Worked example: stepwise mutation of a minibinder against a phosphopantetheine-binding protein

The target is a phosphopantetheine-binding protein from Armatimonas sp., and the binder is a minibinder of 93 residues.

Target sequence: MIERTIQEIIVERLELPVSPEEIGVDAPLFWDASQGGLGLDSLSSLELLAGLSERFGLPMEDVETQDFRSIQTLADYLRRHGIED
Starting binder sequence: SEIEELFKKAFKFLLRLLSPKLKGELTMESIRPIVDENGNRYLLVILKLISEDSGEERYYAKMIDVNKDELDQLLKFYKFIVSIIEESIKENQ

Predicted starting complex, target first:
Amino acid sequence: MIERTIQEIIVERLELPVSPEEIGVDAPLFWDASQGGLGLDSLSSLELLAGLSERFGLPMEDVETQDFRSIQTLADYLRRHGIED
Amino acid sequence: SEIEELFKKAFKFLLRLLSPKLKGELTMESIRPIVDENGNRYLLVILKLISEDSGEERYYAKMIDVNKDELDQLLKFYKFIVSIIEESIKENQ
């Protein structure tokens, strides 16, 4: 599952103190954790982009801010670019 | 400034990530604030690529709009770095 792989990348690269399955795929990446988000900032977002590009072998040259809304929107981006579960 | 330091860190991070593909040496020659004639504020980033095989120097310029969304500008910067590296691969084949 692409979403599970993204959850694993997030926990690993951003060193979050939760297991991958605890991250809701609809959780807003940039909202504060107190609001149900993941609390990403600009540099942690770049770290996530790098992790996704590396893991999926995709340079992600046309990724947009809208694609970074949640794990689900990132997964949708990857599927549009031919990545399969 | 804080925005300047952000893009210096982003460049260092991206270079570390992408350098295995790079056919040459890519350095940040300068990053400095610019104000246009209408008062709009930007950062001008100048990068230099030195070709691995020929030693030729090529310069690239990127204008960063400091009034726009930070993530959007970082994603554009990422795309800019990727394009330079892809050019280096084609020119050294």

All structures and binding effects described here are computed; none has been measured.

The first step makes the mutation Val82Tyr. Val82 lies on the binder's second helix, where its small side chain packs against the target's Glu61. The Val82Tyr variant is set against the starting design, and its predicted binding to the target is found to be superior, so it becomes the template. Tyr82 still packs against Glu61 and now also reaches the target's Pro59. The binder's Glu86, previously close to Glu61 with the same negative charge, no longer sits near it. A likely reason for the gain is that the larger aromatic side chain covers more of the target surface than valine can.

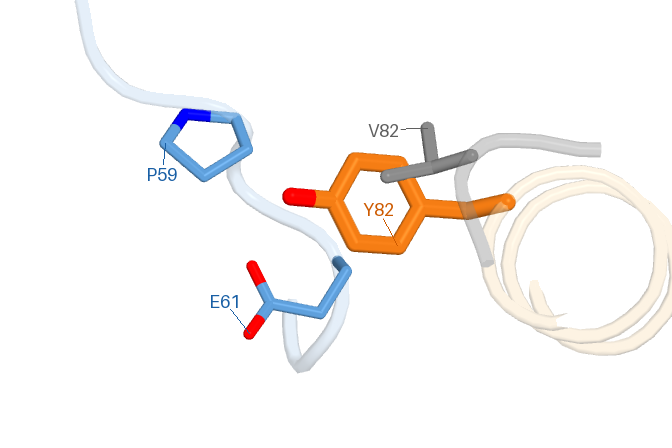
Val82Tyr, with the old side chain in gray, the new one in orange, and the target's Pro59 and Glu61 in blue. Each close-up shows one of several predicted models, with close polar atoms joined by dashes; the text follows the consensus of the predictions, so the two can differ.

The second step combines Phe13Leu + Tyr78Met. Phe13, on the binder's first helix, packs against the target's Leu46, Glu47 and Ala50. Tyr78, on the second helix, packs against Leu49 and hydrogen-bonds to the backbone of Pro59. The binder with both mutations is predicted to match the template, which stays as it is. Leu13 keeps Leu46 and Glu47 but loses Ala50, while Met78 keeps Leu49 but loses the hydrogen bond. Both new side chains are still hydrophobic, which may be why binding holds, though the contacts alone do not show why the lost hydrogen bond costs nothing visible.

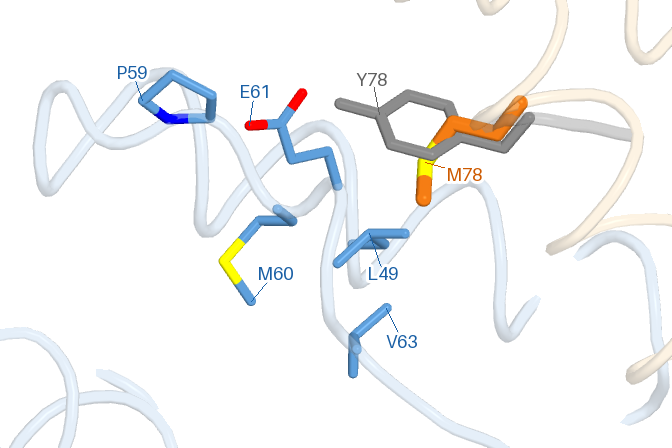
Tyr78Met, shown with the target's Leu49, Pro59, Met60, Glu61 and Val63.

The third step combines Leu17His + Tyr82Leu. Leu17, on the first helix, packs against the target's Ala50, and Tyr82 is the residue introduced in the first step, touching Pro59 and Glu61. As a result of Leu17His + Tyr82Leu, predicted affinity increases by a large margin, and this variant becomes the template. His17 keeps the packing on Ala50 and adds a hydrogen bond to the target's Glu54. Leu82 keeps Glu61 but gives up Pro59. The new polar contact is a plausible source of the gain, since histidine can hydrogen-bond to an acidic residue and leucine cannot. The two mutations arrive together, however, so their shares cannot be separated.

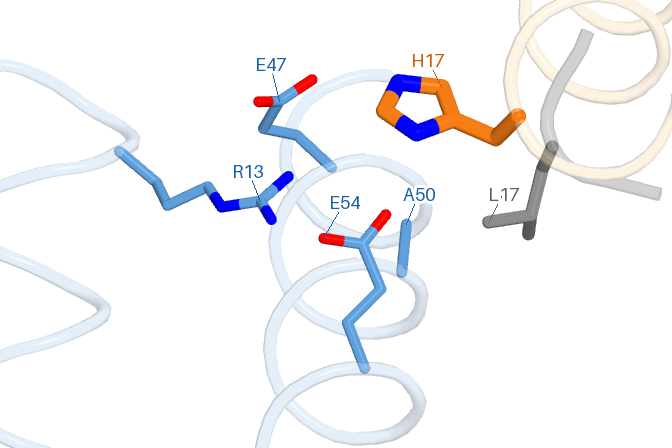
Leu17His, shown with the target's Arg13, Glu47, Ala50 and Glu54.

The fourth step makes the single mutation Tyr78Glu. In the template, Tyr78 packs against the target's Leu49 and hydrogen-bonds to the backbone of Pro59. If you make Tyr78Glu in this binder, predicted binding to the target goes down sharply, and the template is kept. The model cannot place Glu78 with confidence, so neither of the tyrosine's contacts can be counted on. The probable reason is charge: a negative side chain is a poor partner for Leu49, and the target's Glu61 and Asp62 make the neighborhood acidic already.

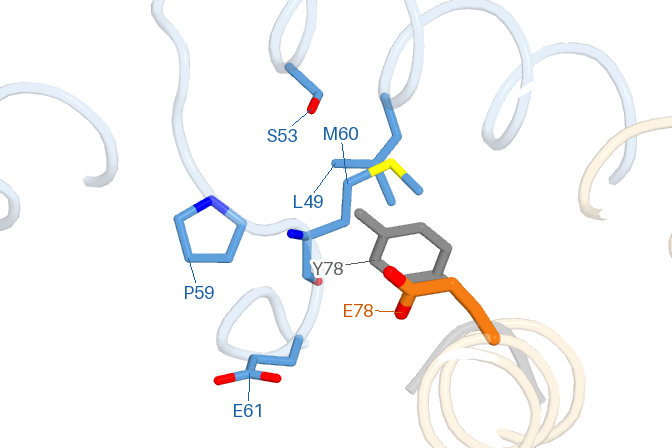
Tyr78Glu, shown with the target's Leu49, Ser53, Pro59, Met60 and Glu61.

The fifth step combines Lys9Leu + Asp72Phe. Lys9, on the first helix, packs against the target's Leu43. Asp72, on the second, packs against Thr65 and lies close to Glu64, a residue of like charge. When Lys9Leu + Asp72Phe is tested by prediction, it comes out behind the template, which is retained. Leu9 still packs on Leu43, and Phe72 still packs on Thr65 without the unfavorable charge near Glu64. On paper little is lost, so the contacts do not explain the weaker result, and the pair leaves open which mutation is responsible.

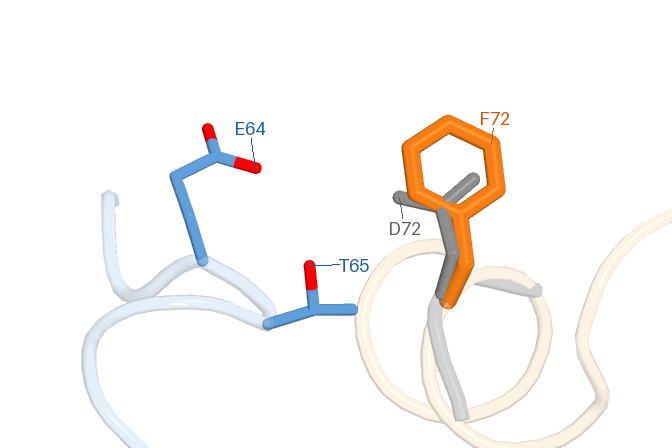
Asp72Phe, shown with the target's Glu64 and Thr65.

The sixth step combines Ser19Lys + Glu70Pro. Ser19, on the first helix, has no steady contact with the target. Glu70, on the second helix, hydrogen-bonds to the target's Ser42. The Ser19Lys + Glu70Pro variant is set against the template, and its predicted binding is found to be inferior, so the template stands. Lys19 makes no steady contact either, and Pro70 has only a marginal touch on Ser42. Proline's side chain cannot form the hydrogen bond that glutamate makes, and proline also tends to disturb a helix; either could contribute, although Ser19Lys is not ruled out.

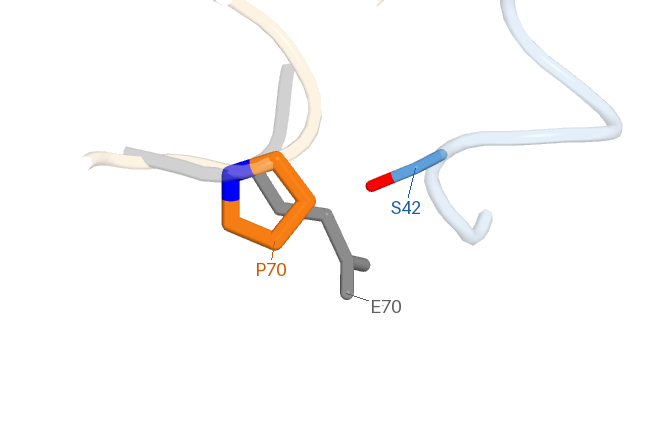
Glu70Pro, shown with the target's Ser42.

The seventh step combines Tyr78Ile + Lys79Tyr, two neighbors on the second helix. Tyr78 has the contacts already described. Lys79 packs against the target's Glu61 and Asp62, hydrogen-bonds to the backbone of Val63 and forms a salt bridge with Glu64. The binder with Tyr78Ile + Lys79Tyr is predicted to underperform the template by a wide margin, and the template does not change. Neither new side chain can be placed with confidence. One likely cause is the loss of the lysine's positive charge, which suits this acidic stretch of the target, but the loss of Tyr78 is mixed in with it.

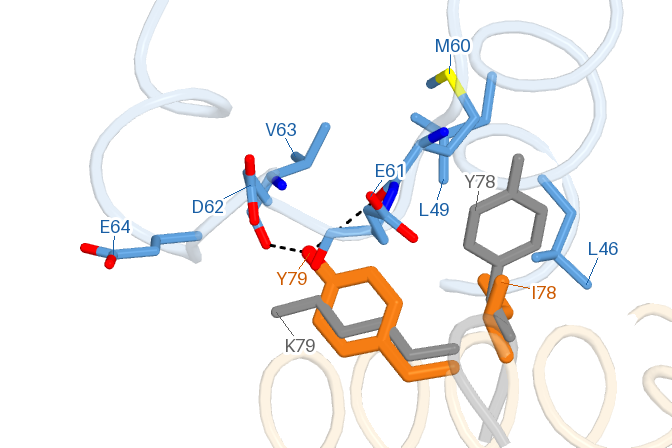
Tyr78Ile + Lys79Tyr, shown with the target's Leu46, Leu49, Met60, Glu61, Asp62, Val63 and Glu64.

The eighth step combines Lys8Arg + Phe13Ile, both on the first helix. Lys8 has no steady contact with the target, and Phe13 packs against Leu46, Glu47 and Ala50. As a result of Lys8Arg + Phe13Ile, predicted affinity increases, and this variant becomes the template. Arg8 remains without a steady contact. Ile13 keeps Leu46 and Glu47, loses Ala50 and gains Leu43, while His17 adds a hydrogen bond to the target's Ser53. Perhaps the smaller hydrophobic side chain fits better beside the two leucines, but the paired mutations do not prove it.

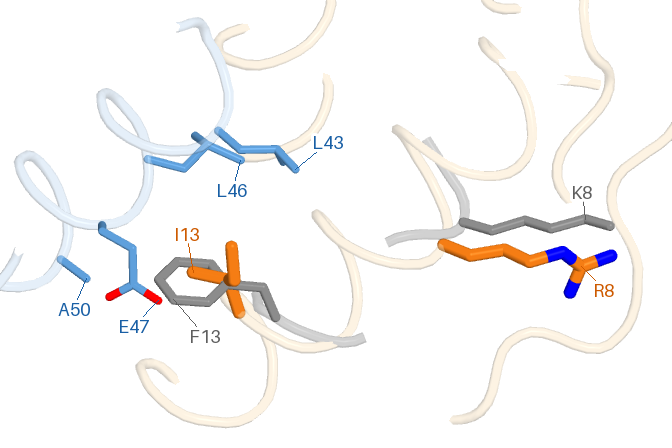
Lys8Arg + Phe13Ile, shown with the target's Leu43, Leu46, Glu47 and Ala50.

The ninth step makes the single mutation His17Gly. In the template, His17 packs against the target's Ala50, Ser53 and Glu54 and hydrogen-bonds to both Ser53 and Glu54. If you make His17Gly in this binder, predicted binding goes down, and the template is kept. Gly17 has only a faint contact with Ala50. Elsewhere, the binder's Leu82 gains Pro59 and its Leu71 loses Phe68. With no side chain, glycine can supply neither the packing nor the side-chain hydrogen bonds, which probably accounts for the loss.

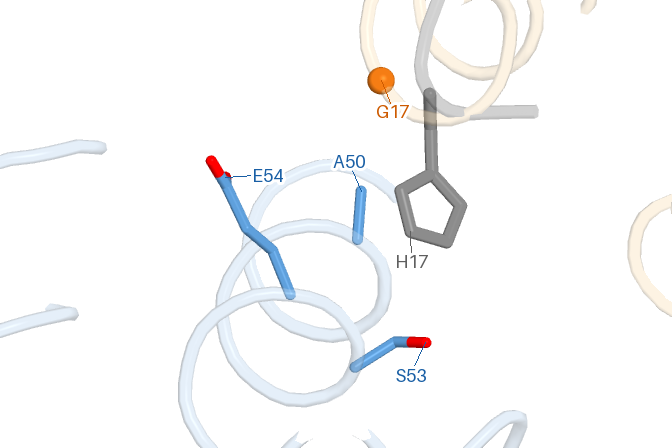
His17Gly, shown with the target's Ala50, Ser53 and Glu54.

The tenth step combines Glu56Lys + Leu75Ile. Glu56, on a strand, has no steady contact with the target. Leu75, on the second helix, packs against Val63, Glu64, Thr65 and Phe68. When Glu56Lys + Leu75Ile is tested by prediction, it comes out level with the template, which is left unchanged. Lys56 still makes no steady contact, and Ile75 loses only Glu64. Around it, Asp72 gains a hydrogen bond to Thr65 and Leu74 gains Leu43, while Leu71 loses Phe68 and Lys79 loses its packing on Glu61. Isoleucine and leucine are similar in size and equally hydrophobic, which fits an even result.

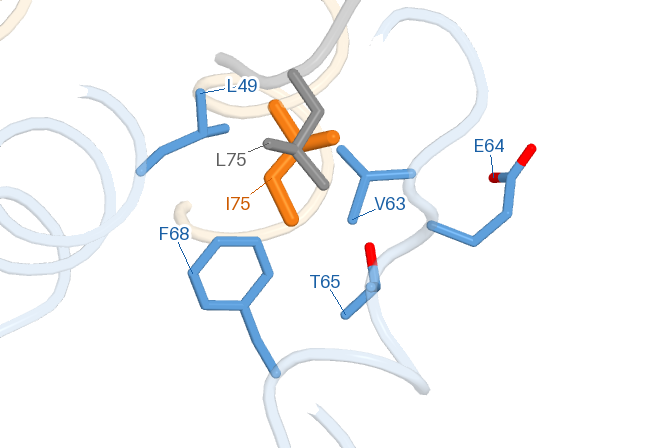
Leu75Ile, shown with the target's Leu49, Val63, Glu64, Thr65 and Phe68.

The eleventh step combines Arg16Lys + Thr27Ser. Arg16, on the first helix, forms a salt bridge with the target's Glu47 but also lies close to Arg13, which carries the same charge. Thr27, on a strand, has no steady contact. The Arg16Lys + Thr27Ser variant is set against the template, and its predicted binding is found to be indistinguishable, so the template stays. Neither Lys16 nor Ser27 makes a steady contact. The salt bridge may be worth little here because the nearby Arg13 offsets it.

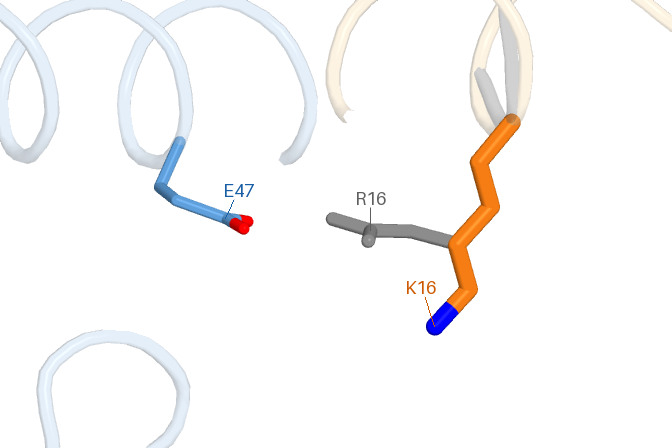
Arg16Lys, shown with the target's Glu47.

The twelfth step combines Leu71Phe + Tyr78Phe on the second helix. Leu71 packs against the target's Phe30, Thr65 and Phe68, and Tyr78 against Leu49, with its hydrogen bond to the backbone of Pro59. The binder with Leu71Phe + Tyr78Phe is predicted to underperform the template, which is retained. Phe71 exchanges Thr65 for Ser45. Phe78 keeps Leu49 and adds Ser53 and Met60, but without a hydroxyl it cannot make the hydrogen bond. His17 also trades its bond to Ser53 for ones to Arg13 and Glu47. The missing hydroxyl is one possible cause, and the bulkier residue at 71 is another.

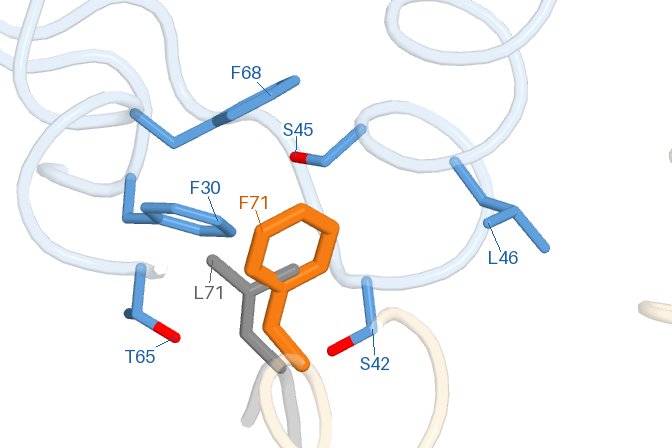
Leu71Phe, shown with the target's Phe30, Ser42, Ser45, Leu46, Thr65 and Phe68.

The thirteenth step combines Arg16His + Tyr78Val. Arg16 has its salt bridge with Glu47, and Tyr78 its packing on Leu49 and hydrogen bond to the backbone of Pro59. As a result of Arg16His + Tyr78Val, predicted affinity decreases greatly, and the template stands. His16 has no steady contact, and Val78 touches only Met60. Lys79 also loses Asp62 and its hydrogen bond to the backbone of Val63. Valine is probably too small to replace tyrosine, though Arg16His may share in the loss.

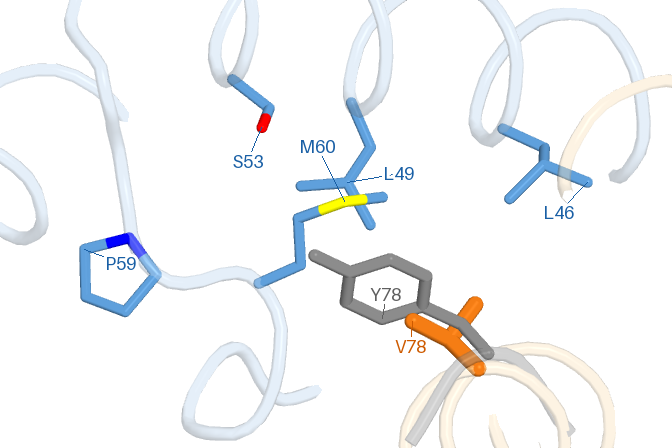
Tyr78Val, shown with the target's Leu46, Leu49, Ser53, Pro59 and Met60.

The fourteenth step makes the single mutation Ile13Leu. Ile13 packs against the target's Leu43, Leu46 and Glu47. If you make Ile13Leu in this binder, predicted binding stays put, and so does the template. Leu13 keeps all three contacts, while Leu74 loses its packing on Leu46. The two side chains are close in size and character, so the even result is unsurprising.

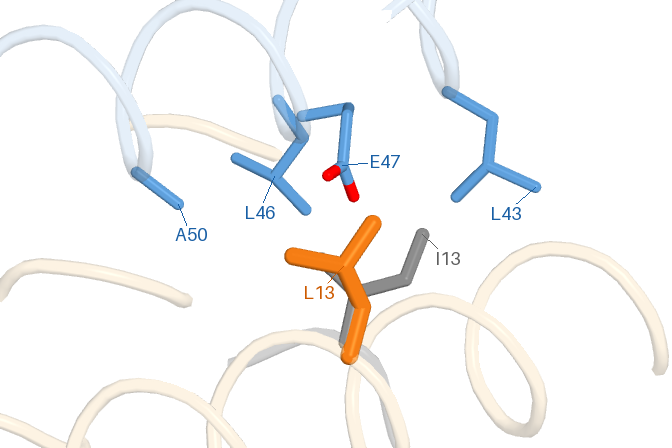
Ile13Leu, shown with the target's Leu43, Leu46, Glu47 and Ala50.

The fifteenth step combines Tyr78Phe + Leu82Val. Tyr78 makes its usual two contacts, and Leu82 packs against Glu61. When Tyr78Phe + Leu82Val is tested by prediction, it comes out behind the template, which is kept. Phe78 holds Leu49 and gains Met60 but loses the hydrogen bond, and Val82 still packs on Glu61. The lost hydrogen bond and the smaller side chain at 82 are both possible causes.

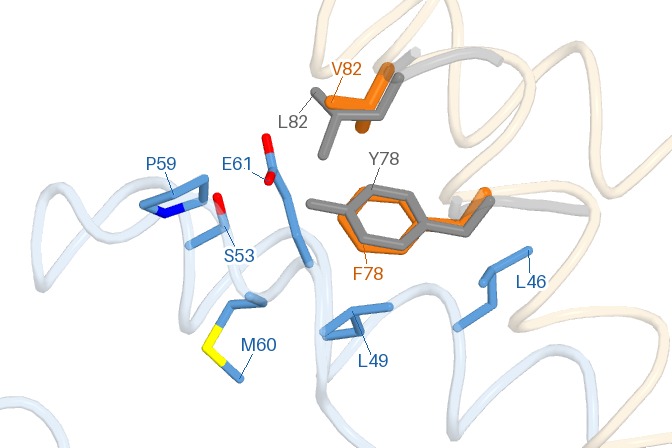
Tyr78Phe + Leu82Val, shown with the target's Leu46, Leu49, Ser53, Pro59, Met60 and Glu61.

The sixteenth step makes the single mutation Tyr78Trp, replacing the same tyrosine with a larger aromatic residue. The Tyr78Trp variant is set against the template, and its predicted binding is found to be indistinguishable, so the template is unchanged. Trp78 keeps Leu49 and the hydrogen bond to the backbone of Pro59, and it adds Ala50 and Ser53. Leu82 gains Pro59, but Leu74 loses Leu46 and Lys79 loses Glu61. Tryptophan, like tyrosine, is aromatic and can hydrogen-bond, which may be why it serves equally well.

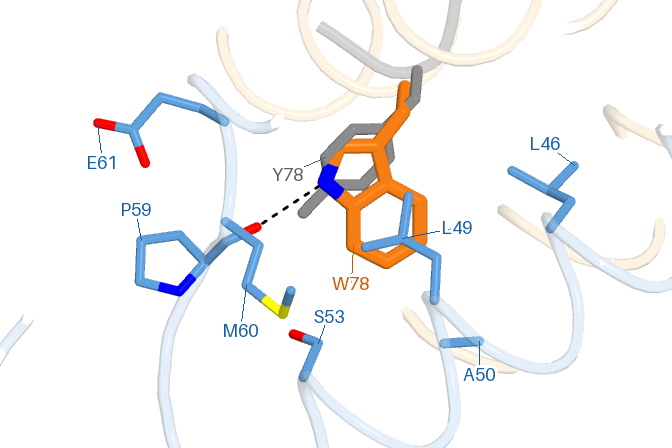
Tyr78Trp, shown with the target's Leu46, Leu49, Ala50, Ser53, Pro59, Met60 and Glu61.

The best design is therefore the template set at the eighth step. It differs from the starting binder by Lys8Arg + Phe13Ile + Leu17His + Val82Leu, and its predicted binding is far better.

Best binder sequence: SEIEELFRKAFKILLRHLSPKLKGELTMESIRPIVDENGNRYLLVILKLISEDSGEERYYAKMIDVNKDELDQLLKFYKFILSIIEESIKENQ

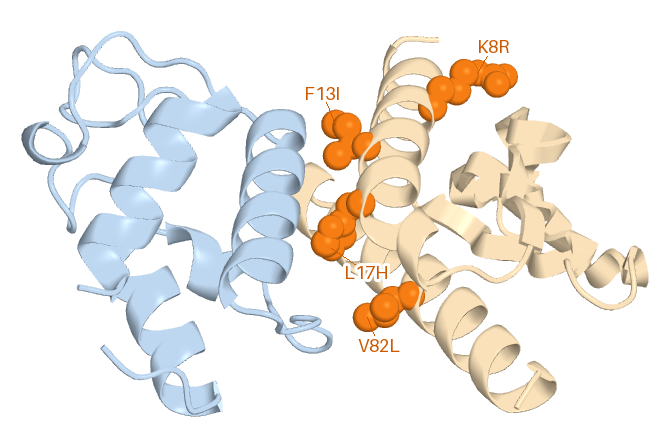
The whole complex of the best design, with the target in pale blue, the binder in pale orange, and the side chains that differ from the start as orange spheres.

What does this target want from a binder? At position 78, the predictions favor an aromatic side chain that can also hydrogen-bond to the backbone of Pro59: tyrosine and tryptophan come out level, while glutamate alone is far worse. Isoleucine, valine and phenylalanine all appear in weaker variants, but always with a partner mutation. Methionine held level in an earlier template, also with a partner, so the hydrogen bond is helpful rather than proven essential.

At position 17, the predictions favor histidine, which packs on Ala50 and hydrogen-bonds to Ser53 and Glu54; glycine there is worse. Position 13 calls for a medium-sized hydrophobic residue against Leu43 and Leu46, with isoleucine and leucine equivalent. Position 75 likewise appears to accept either, beside Val63, Thr65 and Phe68. At position 82, leucine belongs to the best design, but no step isolates its advantage.

Lysine at 79 suits the acidic stretch of Glu61, Asp62 and Glu64, and glutamate at 70 suits Ser42; both are best kept, though each was replaced only alongside another mutation. Position 16 tolerates lysine. The clearest things to avoid are a negative charge at 78 and an empty space at 17. Proline at 70 is also a poor prospect, and removing a like-charge contact, as at 72, does not guarantee a gain.